Side-chain edits in a minibinder against an anti-sigma factor antagonist

The binder covers a largely helical surface of an anti-sigma factor antagonist from Alphaproteobacteria, where aliphatic side chains lie among serines, glutamines and charged residues. The binder is 92 residues long and meets this surface mainly through its second, third and fourth helices.

Target sequence: MPAMRRQIDVQTEQRHGYTVIRPRGEIDLHVSNDLRHALLKAVNAGAHVIVDMAGVNYIDSSGIASLIEAFQRARTRDQRFRLAAVPDSAMRVMRIAQLDRVFWIYDTVAAAAGEDA

Starting design: PETLKELPFKLFELVKKRNKNSEKFSKRADYAEENFEENGEAFYAYLATDFAISLEDGDGDGDDDDDEDLDAEIKRLIKKFTDLLVEDRERQ

All structures and effects described here come from computation, and none from experiment. Each variant makes one edit to the binder and is compared with the working design, the best one up to that point.

1. Our model suggests that Y44L greatly hinders recognition of the target. Tyr44, in binder helix 3, hydrogen-bonds to the backbone of target Ala97 and rests against target Leu99. Leucine keeps no steady contact, probably because it is shorter and has no hydroxyl. The edit is dropped.

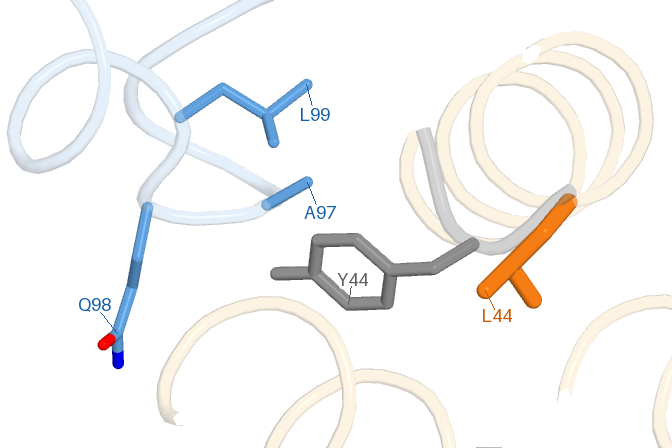
Y44L near target Ala97, Gln98 and Leu99, with the old side chain gray, the new one orange and target residues blue. In every panel, a dashed line is a polar contact in that particular model; some don't hold up in repeat predictions, and the text doesn't count them.

2. According to the structural model, Y46N leaves binding essentially unaffected. Tyr46, in binder helix 3, lies over target Ser61, Ser62 and Ala65. Asparagine loses only Ser62, while binder Asp50 gains a hydrogen bond to Ser61, which may compensate. The working design keeps tyrosine.

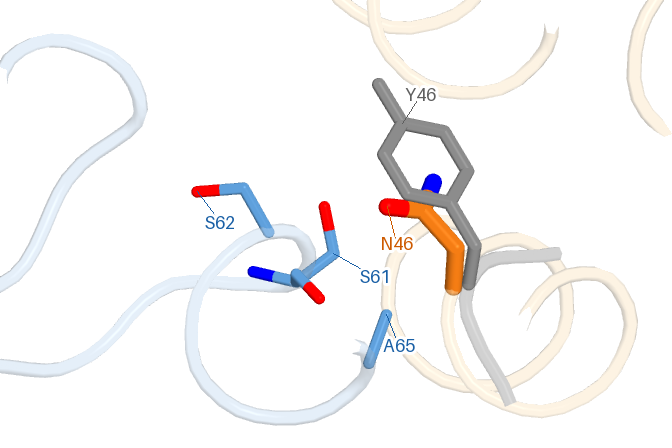
Y46N beside target Ser61, Ser62 and Ala65.

3. It seems that E41Y, placed in the working design, is unfavorable to predicted binding. Both side chains touch target Gln72 from binder helix 3, but the variant loses the hydrogen bond from binder Asn39 to Gln72, along with contacts to target Leu99 and Val102. The bulky ring may unsettle its neighbors, and it is not kept.

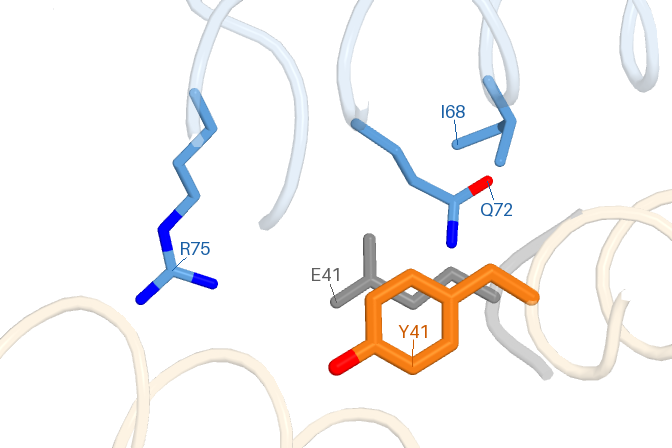
E41Y with target Ile68, Gln72 and Arg75.

4. For T49Y, the computed consequence is that binding worsens sharply. Thr49, in binder helix 3, fits against target Ser61 and Ile64, whereas tyrosine reaches target Ala97 and Leu99. The binder shifts and loses contacts with target Ala65 and Gln72, suggesting that the site has no room for a ring. Threonine stays.

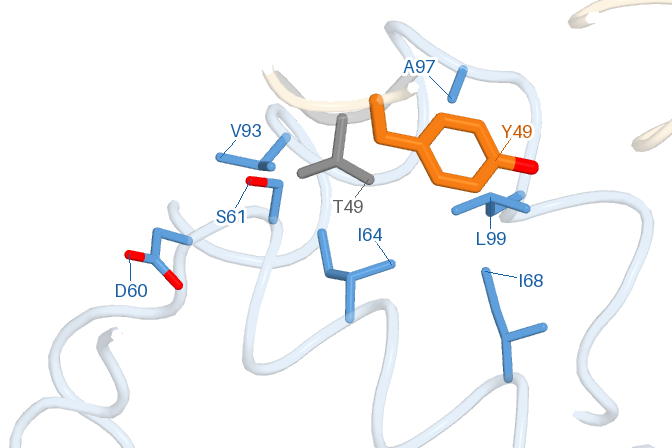
T49Y among target residues including Ser61, Ile64, Ala97 and Leu99.

5. The F36G variant is predicted to bind far worse. Phe36, in binder helix 2, covers target Ala65, and glycine makes no lasting contact. Binder Tyr31 also loses target Ser62. Removing the ring likely leaves a nonpolar spot uncovered, and glycine may loosen the helix. The edit is discarded.

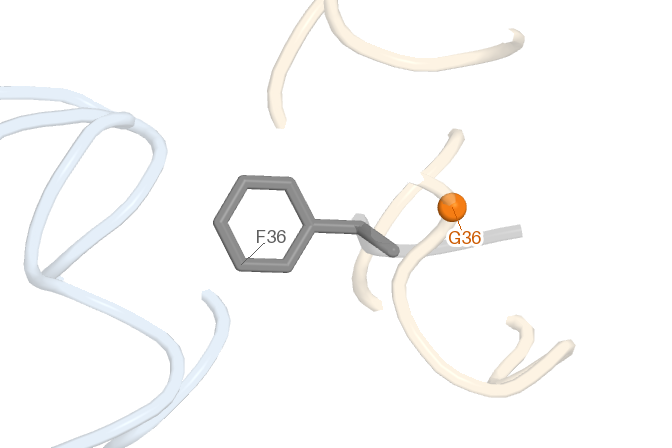
F36G, with the old binder laid onto the new pose and no target residue close enough to draw.

6. I78Y appears strongly detrimental to modelled binding. Ile78, in binder helix 4, sits against target Ala97 and Gln98. Tyrosine hydrogen-bonds to the Ala97 backbone, but binder Tyr44 loses its own bond there, and the binder moves, giving up contacts with target Gln72. The two tyrosines may compete for one site. Isoleucine is retained.

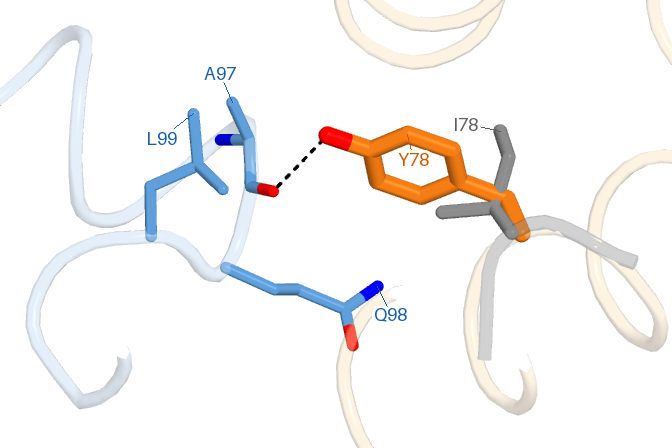
I78Y near target Ala97, Gln98 and Leu99, with the old binder laid onto the new pose.

7. Our model suggests that F36N severely hinders recognition of the target. Like glycine, asparagine fails to hold the contact that binder Phe36 makes with target Ala65, and contacts with target Gln98 and Leu99 also lapse. A short polar group seems a poor substitute for the ring, so Phe36 remains.

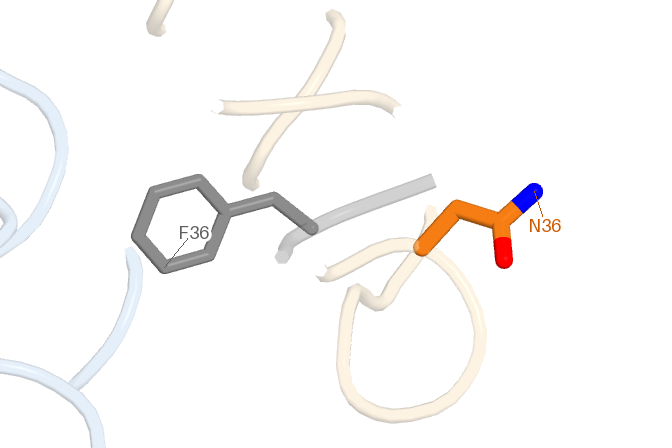
F36N, with the old binder laid onto the new pose and no target residue near enough to show.

8. According to the structural model, A42G greatly decreases binding. Ala42, in binder helix 3, touches target Glu69, while glycine only grazes target Ala65, Ile68 and Glu69. New hydrogen bonds form from helix 2, but those from binder Asn39 and Tyr44 disappear. The methyl group probably both fills space and steadies the helix, and it stays.

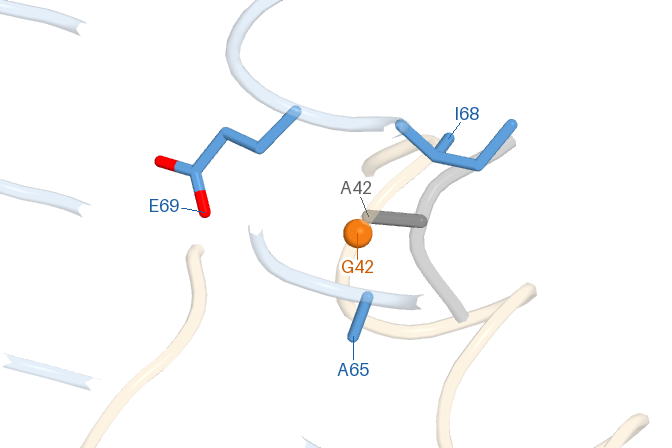
A42G facing target Ala65, Ile68 and Glu69.

9. K79P seems highly unfavorable to predicted binding. Lys79, in binder helix 4, lies along target Gln98; proline only brushes Gln98 and target Arg101. Binder Ala45 and Ala48 also lose target Leu99 and Ala97. Proline lacks the backbone NH that a helix uses, so distortion is a likely cause. The edit is set aside.

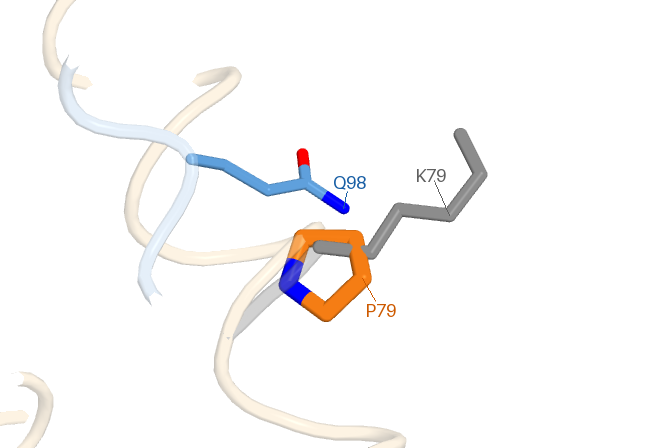
K79P next to target Gln98.

10. With T49L, computed binding worsens markedly. Leucine keeps the contact of binder Thr49 with target Ser61 but exchanges target Ile64 for Val93 and Ala97. As with tyrosine, the binder is displaced and loses contacts with target Ala65 and Gln72. Even a moderately larger side chain seems too much here, and threonine is kept.

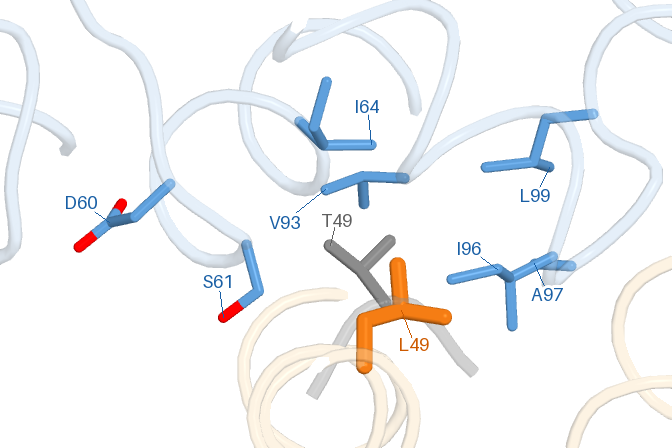
T49L among target residues including Ser61, Ile64, Val93 and Ala97.

11. The Y46F variant is predicted to bind better. Phenylalanine covers the same target Ser61, Ser62 and Ala65 as tyrosine, and binder Asn35 gains a hydrogen bond to target Arg36. Since asparagine was tolerated, a ring is not essential, but it may fit best without a hydroxyl that is costly to bury. This variant becomes the working design.

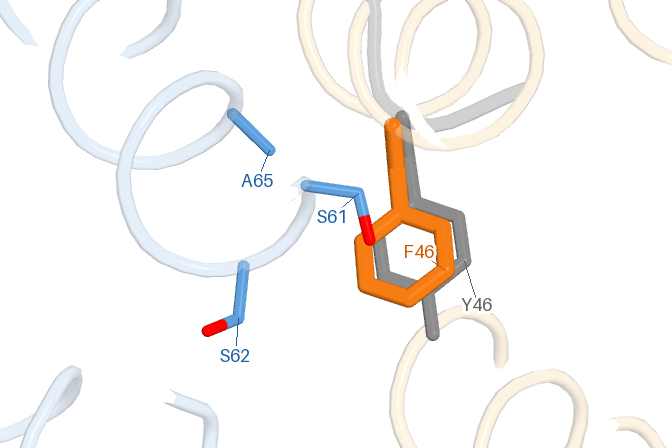
Y46F over target Ser61, Ser62 and Ala65.

12. Q92N appears inconsequential for modelled binding. Neither glutamine nor asparagine at the binder's C-terminus stays in contact with the target. Binder Arg89 loses its hydrogen bond to the backbone of target Val102 at no evident cost. The edit is not carried forward.

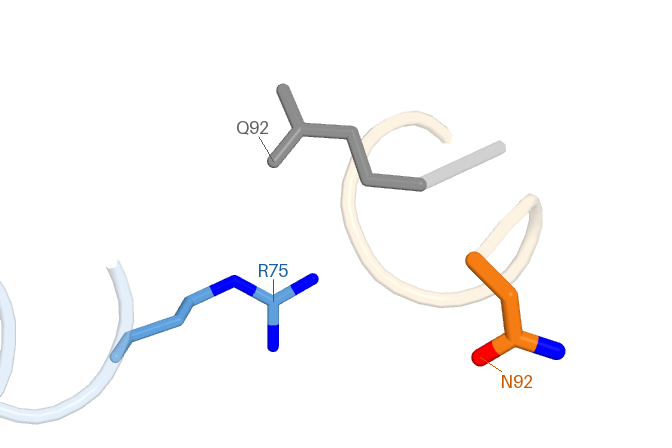
Q92N with target Arg75.

13. Our model suggests that Y31N hinders recognition of the target. In the working design, Tyr31 of binder helix 2 rests against target Leu29 and Ser62 and hydrogen-bonds to target Asn33. Asparagine, presumably too short, holds none of these. Binder Arg28 also loses its bonds to target Asp60 and Ser61, and binder Asn35 a bond to target Arg36. Tyrosine stays.

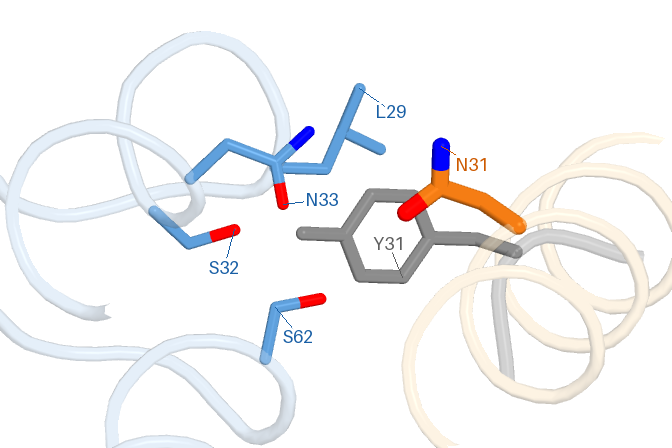
Y31N near target Leu29, Ser32, Asn33 and Ser62.

14. According to the structural model, F36Y leaves binding about the same. Tyrosine preserves the contact with target Ala65 and adds target Glu69, while binder Asn35 loses its hydrogen bonds to target Arg36. Taken with the glycine and asparagine variants, this suggests that the ring is what matters. The working design retains phenylalanine.

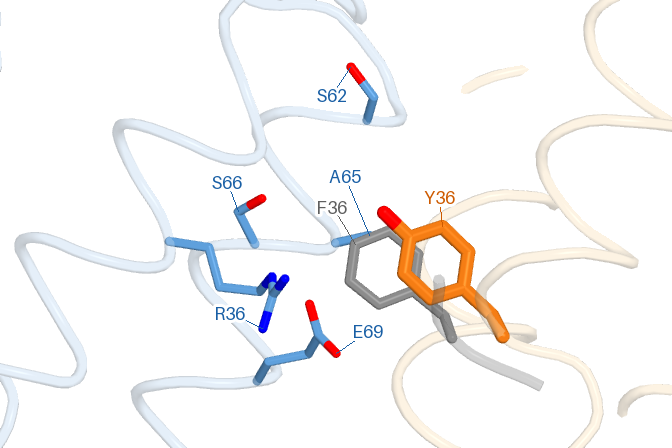
F36Y with target Arg36, Ser62, Ala65, Ser66 and Glu69.

15. It seems that K79T is inconsequential for predicted binding. Threonine hydrogen-bonds to target Gln98, which lysine simply touches, while binder Arg28 loses its bonds to target Asp60 and Ser61. Lysine thus looks replaceable, supporting a backbone explanation for the effect of proline. The working design is unchanged.

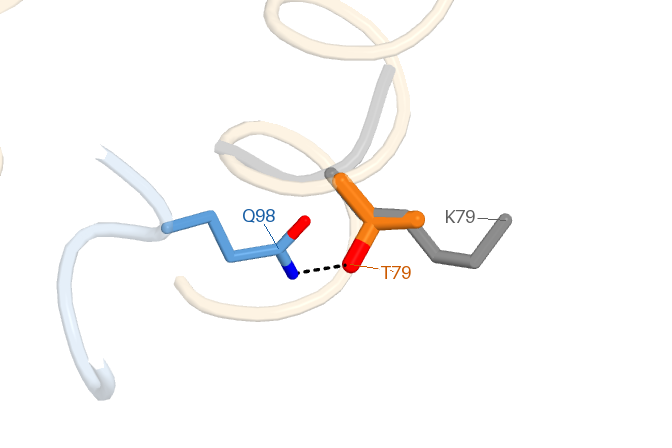
K79T beside target Gln98.

16. With T82V, computed binding improves. In binder helix 4, both threonine and valine lie against target Gln98 and Arg101, so the contacts alone do not explain the gain. Valine replaces a hydroxyl with a methyl in nearly the same shape, which may suit the nonpolar stems of these side chains. The edit is kept.

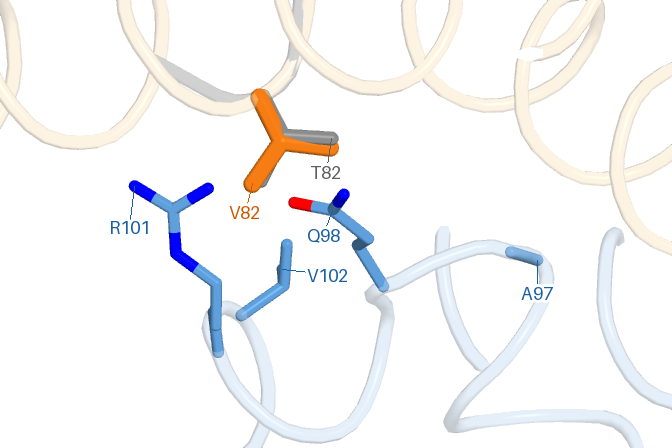
T82V with target Ala97, Gln98, Arg101 and Val102.

The best design overall carries Y46F and T82V. It is predicted to bind far better than the starting design, and its interface is modelled with confidence.

Final design: PETLKELPFKLFELVKKRNKNSEKFSKRADYAEENFEENGEAFYAFLATDFAISLEDGDGDGDDDDDEDLDAEIKRLIKKFVDLLVEDRERQ

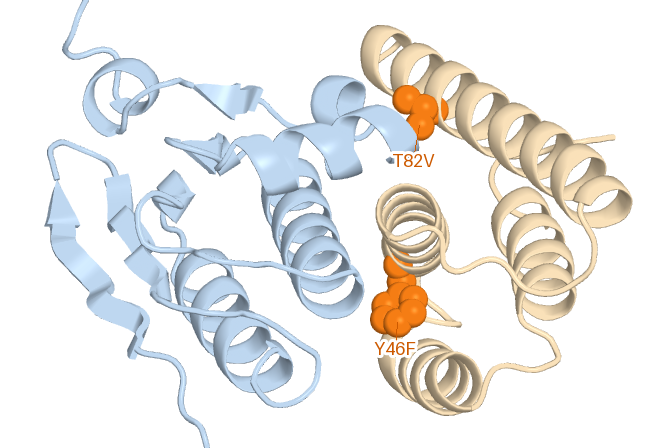
The final complex, with the target pale blue, the binder pale orange and the side chains that differ from the start as orange spheres.

For this target, the predictions favor a close fit along binder helix 3, flanked by helices 2 and 4. They favor an aromatic ring at binder position 36 over target Ala65, tyrosine at 31 by target Leu29 and Ser62, and tyrosine at 44 to reach the backbone of target Ala97. Binder positions 42 and 49 do best with small side chains, alanine and threonine, and position 78 with isoleucine. At binder positions 46 and 82, the nonpolar phenylalanine and valine are preferred to their hydroxyl-bearing counterparts.

Polar contacts surround these positions. Binder Asn39 hydrogen-bonds to target Gln72, a bond missing from several poorer variants. Binder Arg28, Glu56 and Asp83 form salt bridges with target Asp60, Arg92 and Arg101, respectively, although no edit tests them directly.

The predictions argue against added bulk at binder positions 41, 49 and 78, against shortening the aromatics at 31, 36 and 44, and against glycine or proline in the contacting helices.